# Editing a nanobody against a BolA family protein

The target is a BolA family protein from Anthocerotibacteraceae.

Target sequence: MTTPTQVLTALQMAFPGAQITAEDSACGHGSEHFSVQVVSPDFVGQGLVERHRRVYAALGPFLQEDMHALMIEALAPDEVRVTP

Starting nanobody, numbered sequentially along the chain: QVQLVESGGGLVQAGGSLRLSCAASGRTSSLYEMGWFRQAPGKEREFVAAINLIVDFTYYADSVKGRFTISRDNAKNTVYLQMNSLKPEDTAVYYCAAITRLYFFSRLPEDYDYWGQGTQVTVSS

Co-folded model of the target and the binder:
Amino acid sequence: MTTPTQVLTALQMAFPGAQITAEDSACGHGSEHFSVQVVSPDFVGQGLVERHRRVYAALGPFLQEDMHALMIEALAPDEVRVTP
Amino acid sequence: QVQLVESGGGLVQAGGSLRLSCAASGRTSSLYEMGWFRQAPGKEREFVAAINLIVDFTYYADSVKGRFTISRDNAKNTVYLQMNSLKPEDTAVYYCAAITRLYFFSRLPEDYDYWGQGTQVTVSS
């Protein structure tokens, strides 16, 4: 079973220096959503589709095996909203 | 605003093959992922296969891996499901479905925004 730690590790390898969060939304019955946020200077000037492609490439093995749903947020540092 | 139309279903002998097609029309530029689900009588709708239309990642339910292949026509808004080595257990109505949310991958039917009307596949022993 894919864990948040495994996902975090894969993303850290793909995006050195990025600020990354990876959470499993508790595998709710009928709603098993994994959420990742990658904040990387590598995304500056890069379009949203290409950012997504890069995250998919990093998570490919998990997507093929046992990840039921995945939400991705790929941001440049100046795009991070300050929220409580 | 997106219509999905399946075709290619029918009756086939066990061990045989069928190819399903799903043609998308309308605001197809908003489609992010397309997939196939199936529902046998008395059972819940289950995931079969999907393809991410941005990066061409494909993924499958364990029960069909190695036998079914999902693909797309680069020139058309059409997705295919090639079904080989068919078994009676594959008998079901097959539905095409699509997600229009960017940055979202799912094998869960409740996350799909658009659905076709379904095509019957019957595999006789």

All structures and outcomes here are computed predictions, and real binding may differ.

## 1. Y103F and F105V

Are Y103F and F105V, in the binder's CDR3, a good or bad idea?

Result: Neither; predicted binding holds steady. Without its hydroxyl, residue 103 still rests against target L48 and H52. V105 keeps target L63 and L70 but trades M67 and A69 for Y56. Backbone hydrogen bonds to the target's I72 and L70 survive, which may explain the tolerance. The starting design remains the current lead.

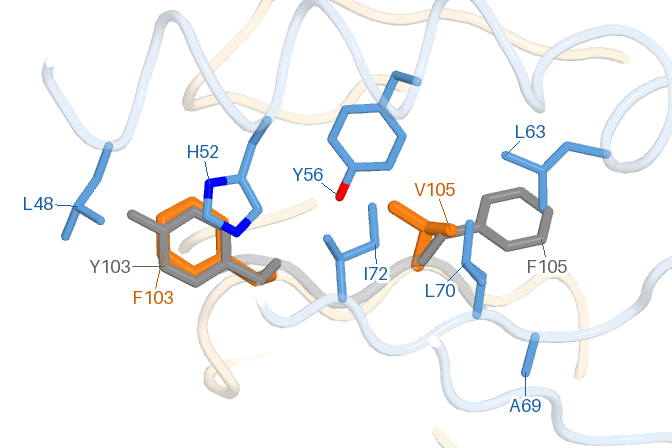
F105V and Y103F near target H52, Y56 and L70, with old side chains gray, new ones orange and target residues blue. In every panel, a dashed line is a polar contact in that particular model; some don't hold up in repeat predictions, and the text doesn't count them.

## 2. Y103F and F105Y

Does Y103F with F105Y make a better binder?

Result: No, the prediction puts it on par, and the lead stays. F103 adds packing against target I72. Y105 hydrogen-bonds to the target backbone at L63 and M67 but stops packing against M67.

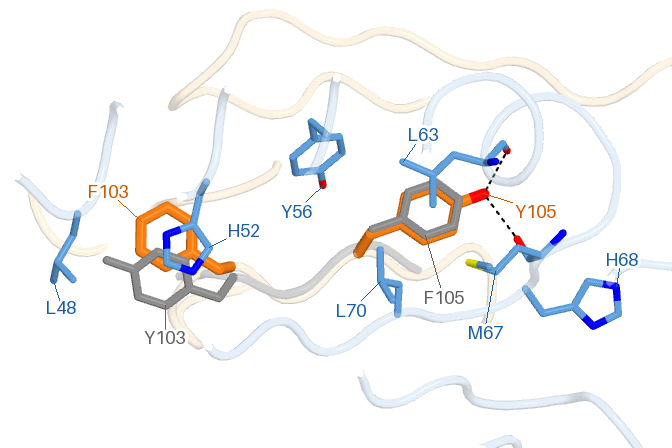
F105Y and Y103F near target H52, L63, M67 and L70.

## 3. F57K

What happens to affinity with F57K in CDR2?

Result: Predicted affinity falls, so the edit is dropped. F57 lies against target Y56, G60 and L63, where glycine leaves room for a flat ring. Charged, flexible lysine probably suits this patch poorly, though the candidate has no reliable pose to inspect.

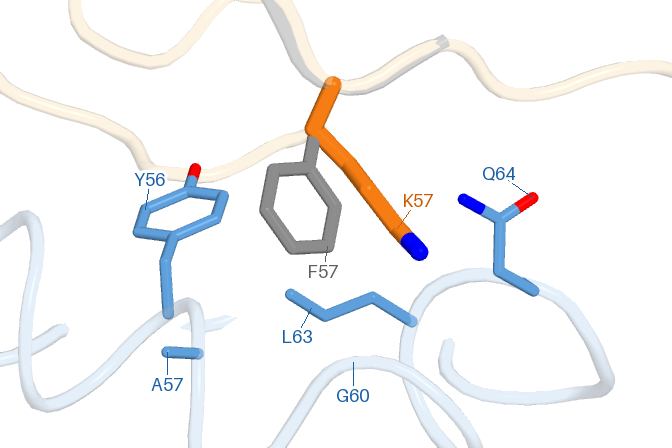
F57K laid onto the earlier design's pose, near target Y56, G60 and L63.

## 4. Y32N and S106Q

What's the verdict on Y32N in CDR1 with S106Q in CDR3?

Result: Unfavourable, with far weaker predicted binding, and both are discarded. In the lead, Y32 has no consistent target contact and S106 sits against target A69. The candidate's placement is uncertain, and neither edit can be blamed alone.

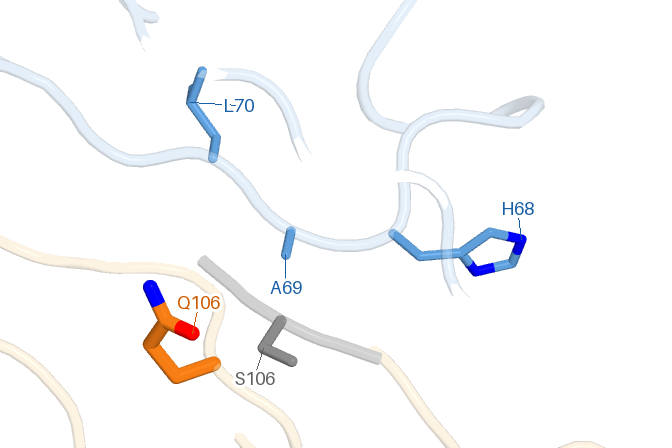
S106Q near target H68, A69 and L70.

## 5. S106R

Is S106R alone a downgrade?

Result: Yes, a large predicted downgrade, again without a trustworthy pose. Serine fits against target A69, between binder residues that bond to the target's backbone. A long side chain may crowd that close approach, so serine stays.

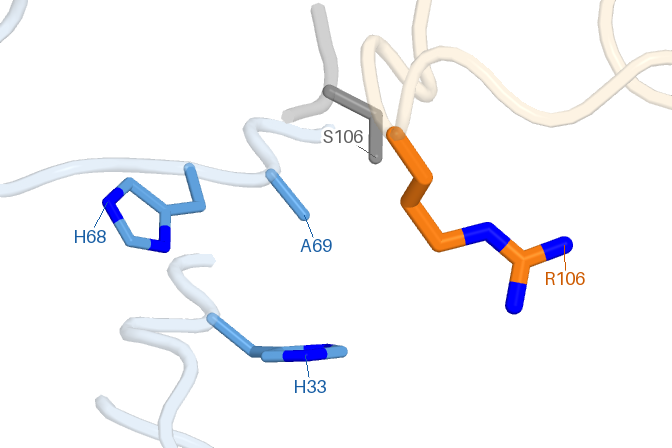
S106R near target H33, H68 and A69.

## 6. I54E

Would I54E in CDR2 hurt binding?

Result: No real effect is expected, and the lead is unchanged. Glutamate packs against target V49 as isoleucine does, perhaps using the nonpolar stem of its side chain.

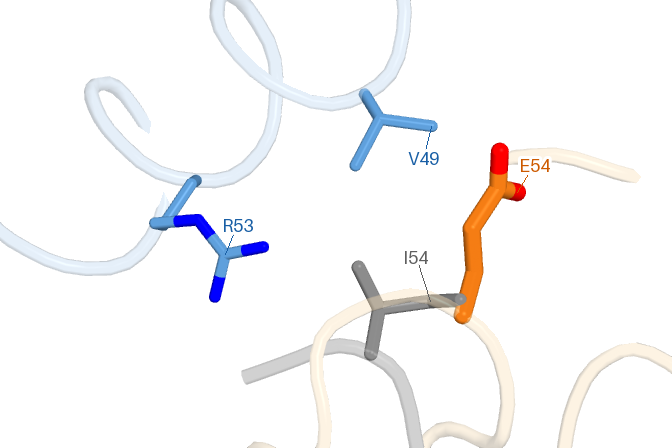
I54E near target V49 and R53.

## 7. F57N

Is F57N a good or bad idea?

Result: Bad; predicted binding drops, and F57 stays. Asparagine only grazes target Y56 and loses G60 and L63, although binder Y59 now reaches target Q64. As with lysine, the likely cost is losing a broad hydrophobic face.

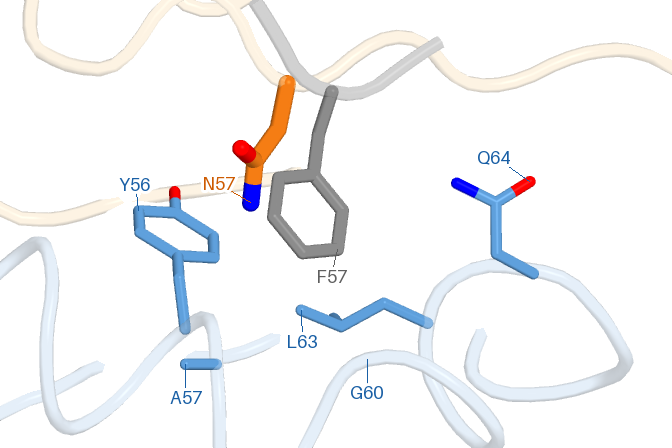
F57N near target Y56, G60 and L63.

## 8. F57R and S106V

Does F57R with S106V outperform the current lead?

Result: No, it is predicted to bind far more poorly and is set aside. The edits replace the ring on target Y56, G60 and L63 and enlarge the residue against target A69. No dependable pose emerges, and either edit could be responsible.

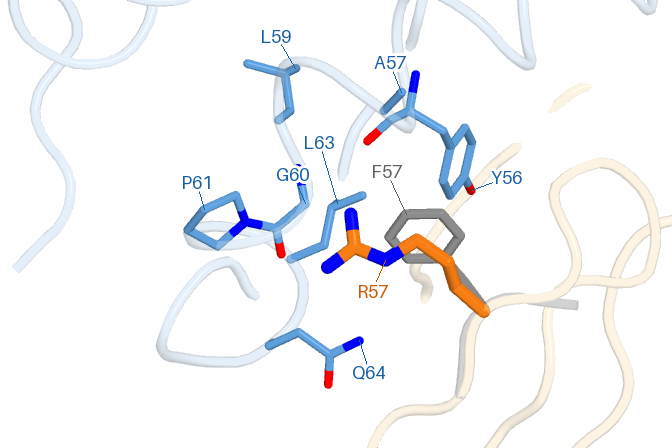
F57R laid onto the earlier design's pose, near target Y56, G60 and L63.

## 9. R107Q

How does affinity respond to R107Q in CDR3?

Result: Modelled affinity falls, so arginine stays. R107 hydrogen-bonds to the target backbone at L63, Q64 and M67, around the end of a helix, where exposed carbonyls typically welcome a positive charge. Shorter, neutral glutamine keeps only the main-chain bond to target H68.

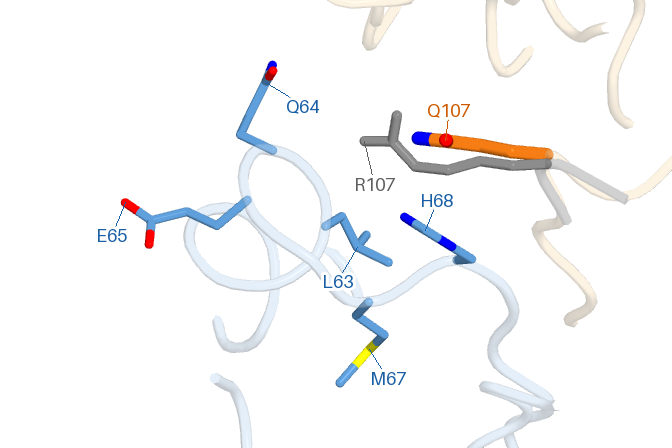
R107Q near target L63, Q64, M67 and H68.

## 10. F105V and L108Y

What's the verdict on F105V with L108Y, both in CDR3?

Result: Favourable; predicted binding improves, and this becomes the current lead. V105 packs against target Y56 and L70, keeping its backbone bond. Y108 extends leucine's contacts with target S31 and H68 to E32, H33 and A69, and hydrogen-bonds to E32's backbone. Binder R107 gains packing on target H68 but loses its bond to M67. Neither edit can take the credit alone.

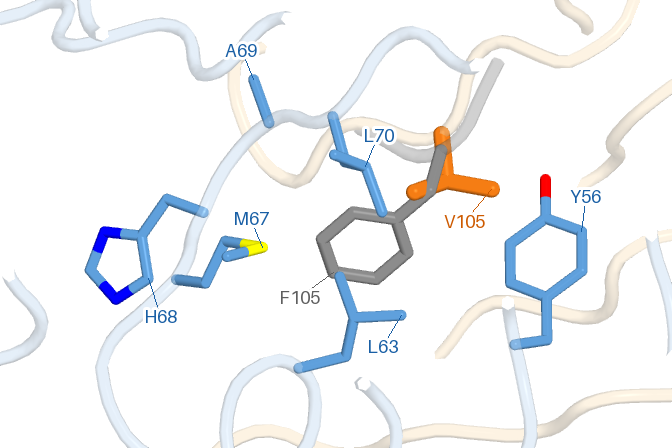
F105V near target Y56, L63 and L70.

## 11. I54E

Is I54E a downgrade on this new lead?

Result: No, a predicted upgrade, and it is carried forward. Isoleucine packs against target V49, whereas glutamate only brushes V49 and R53; binder Y103 gains contact with target I72. Attraction to the positive R53 might help, but the contacts don't explain why a previously neutral edit now pays off.

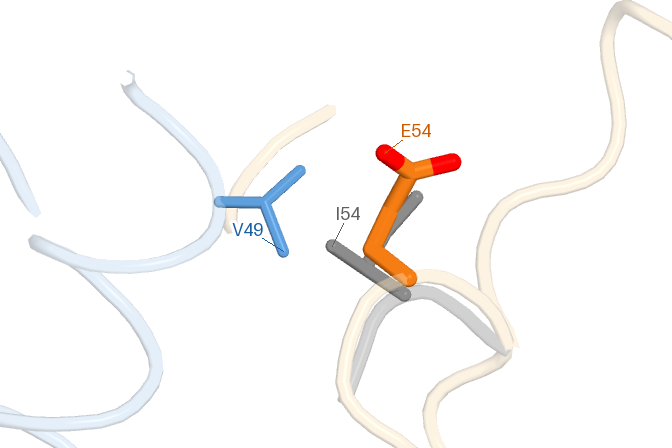
I54E near target V49.

## 12. V105W and Y108L

Would V105W with Y108L hurt binding?

Result: Yes, it's predicted to hurt, and the lead stands. Tryptophan adds target M67, H68 and A69 but stops packing against L70, while binder F57 loses target L63. L108 retreats to target S31 and H68. The bulky tryptophan may displace its neighbours, but its effect isn't isolated.

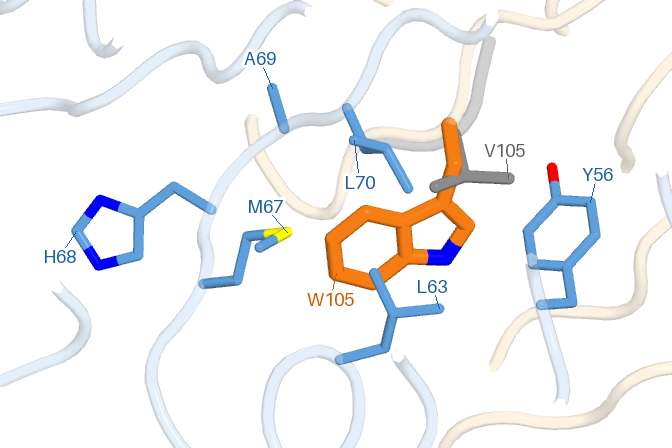
V105W near target Y56, L63, H68 and L70.

## 13. Y108I

Is Y108I a good or bad idea?

Result: Good; predicted affinity rises sharply, making this the current lead. Isoleucine keeps only target S31 and H68, giving up tyrosine's wider reach and hydrogen bond. Elsewhere, binder Y32 now hydrogen-bonds to target Y56, and binder E54 packs against and bonds to target H52. The smaller residue may let the other loops settle better.

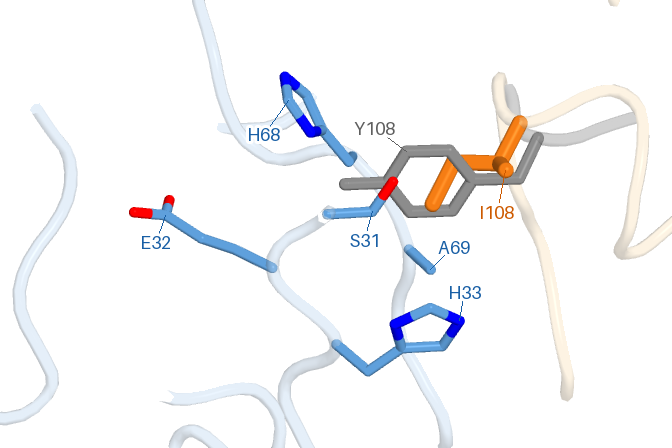
Y108I near target S31, E32, H33 and H68.

## 14. E54Y

Does E54Y make a better binder?

Result: No, a poorer one in the prediction, so E54 stays. Tyrosine scarcely reaches target V49 and loses glutamate's packing and hydrogen bond with H52. That histidine seems better served by a carboxylate.

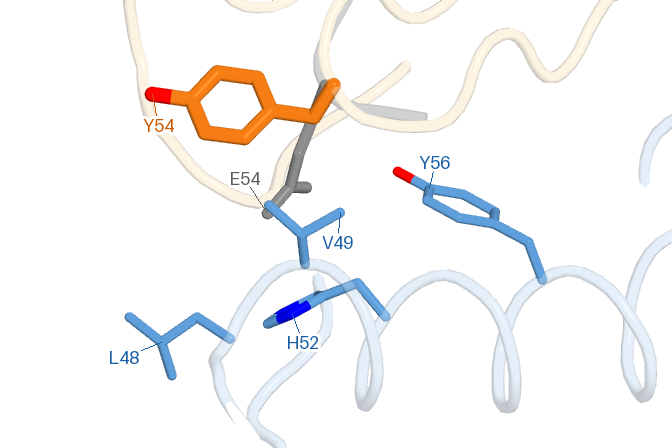
E54Y near target V49, H52 and Y56.

## 15. I108L

What does I108L do to affinity?

Result: Predicted affinity holds steady, and I108 is kept. Leucine loses target S31 but still packs against H68, so either aliphatic shape seems to serve. This also points suspicion at W105 in candidate 12, though the background differs.

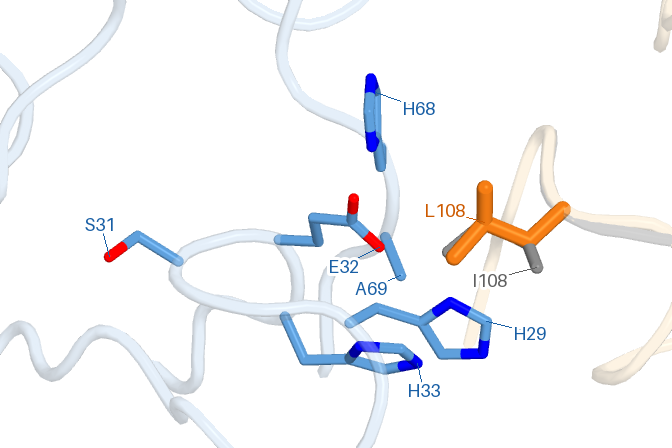
I108L near target S31, H33 and H68.

## 16. R107S

What's the verdict on R107S?

Result: Unfavourable, with much weaker predicted binding; the edit is dropped. Serine keeps the main-chain bond to target H68 and adds another to that backbone, but loses arginine's packing there and its bond to L63. Binder Y32 also loses its bond to target Y56, and binder E54 and V55 stop packing against target H52. As with glutamine, arginine's reach and charge appear to be missed.

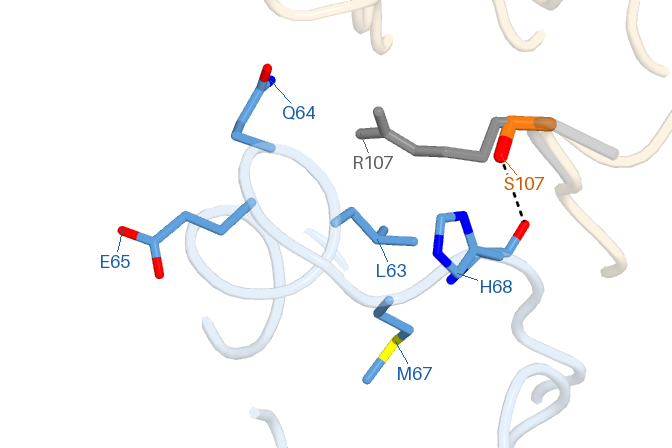
R107S near target L63, Q64 and H68.

## What this target wants

The best design is candidate 13, carrying I54E, F105V and L108I relative to the start. It has a confidently modelled interface and is predicted to bind far better than the starting nanobody.

Final sequence: QVQLVESGGGLVQAGGSLRLSCAASGRTSSLYEMGWFRQAPGKEREFVAAINLEVDFTYYADSVKGRFTISRDNAKNTVYLQMNSLKPEDTAVYYCAAITRLYFVSRIPEDYDYWGQGTQVTVSS

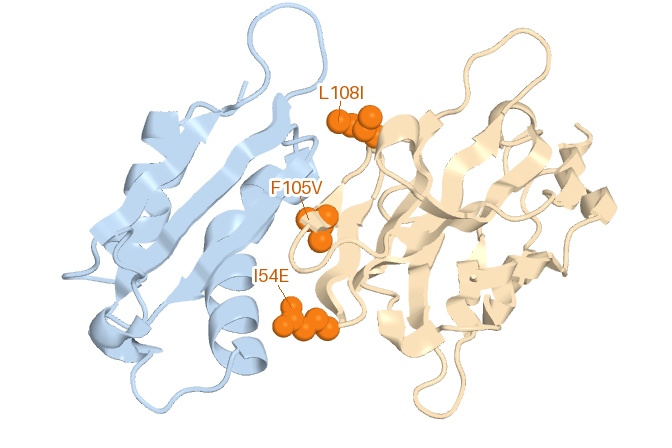
The final complex, with the target pale blue, the binder pale orange and side chains that differ from the start as orange spheres.

The predictions favor a CDR3 that pairs backbone to backbone with target I72, L70 and H68 through binder positions 103, 105 and 107. Tyrosine or phenylalanine appears acceptable at 103, and valine, phenylalanine or tyrosine at 105. Position 106 favors small serine against target A69, 107 favors arginine reaching the helix end, and 108 favors isoleucine or leucine against target H68.

On the target's helical face, the predictions favor binder F57 covering Y56, G60 and L63. In the improved background they also favor binder E54 beside target H52, and binder Y32 bonds to target Y56.

They argue against polar or charged replacements at 57, long side chains at 106, shorter ones at 107, tyrosine at 54 or 108, and possibly tryptophan at 105. More contacts at a single position need not mean stronger predicted binding.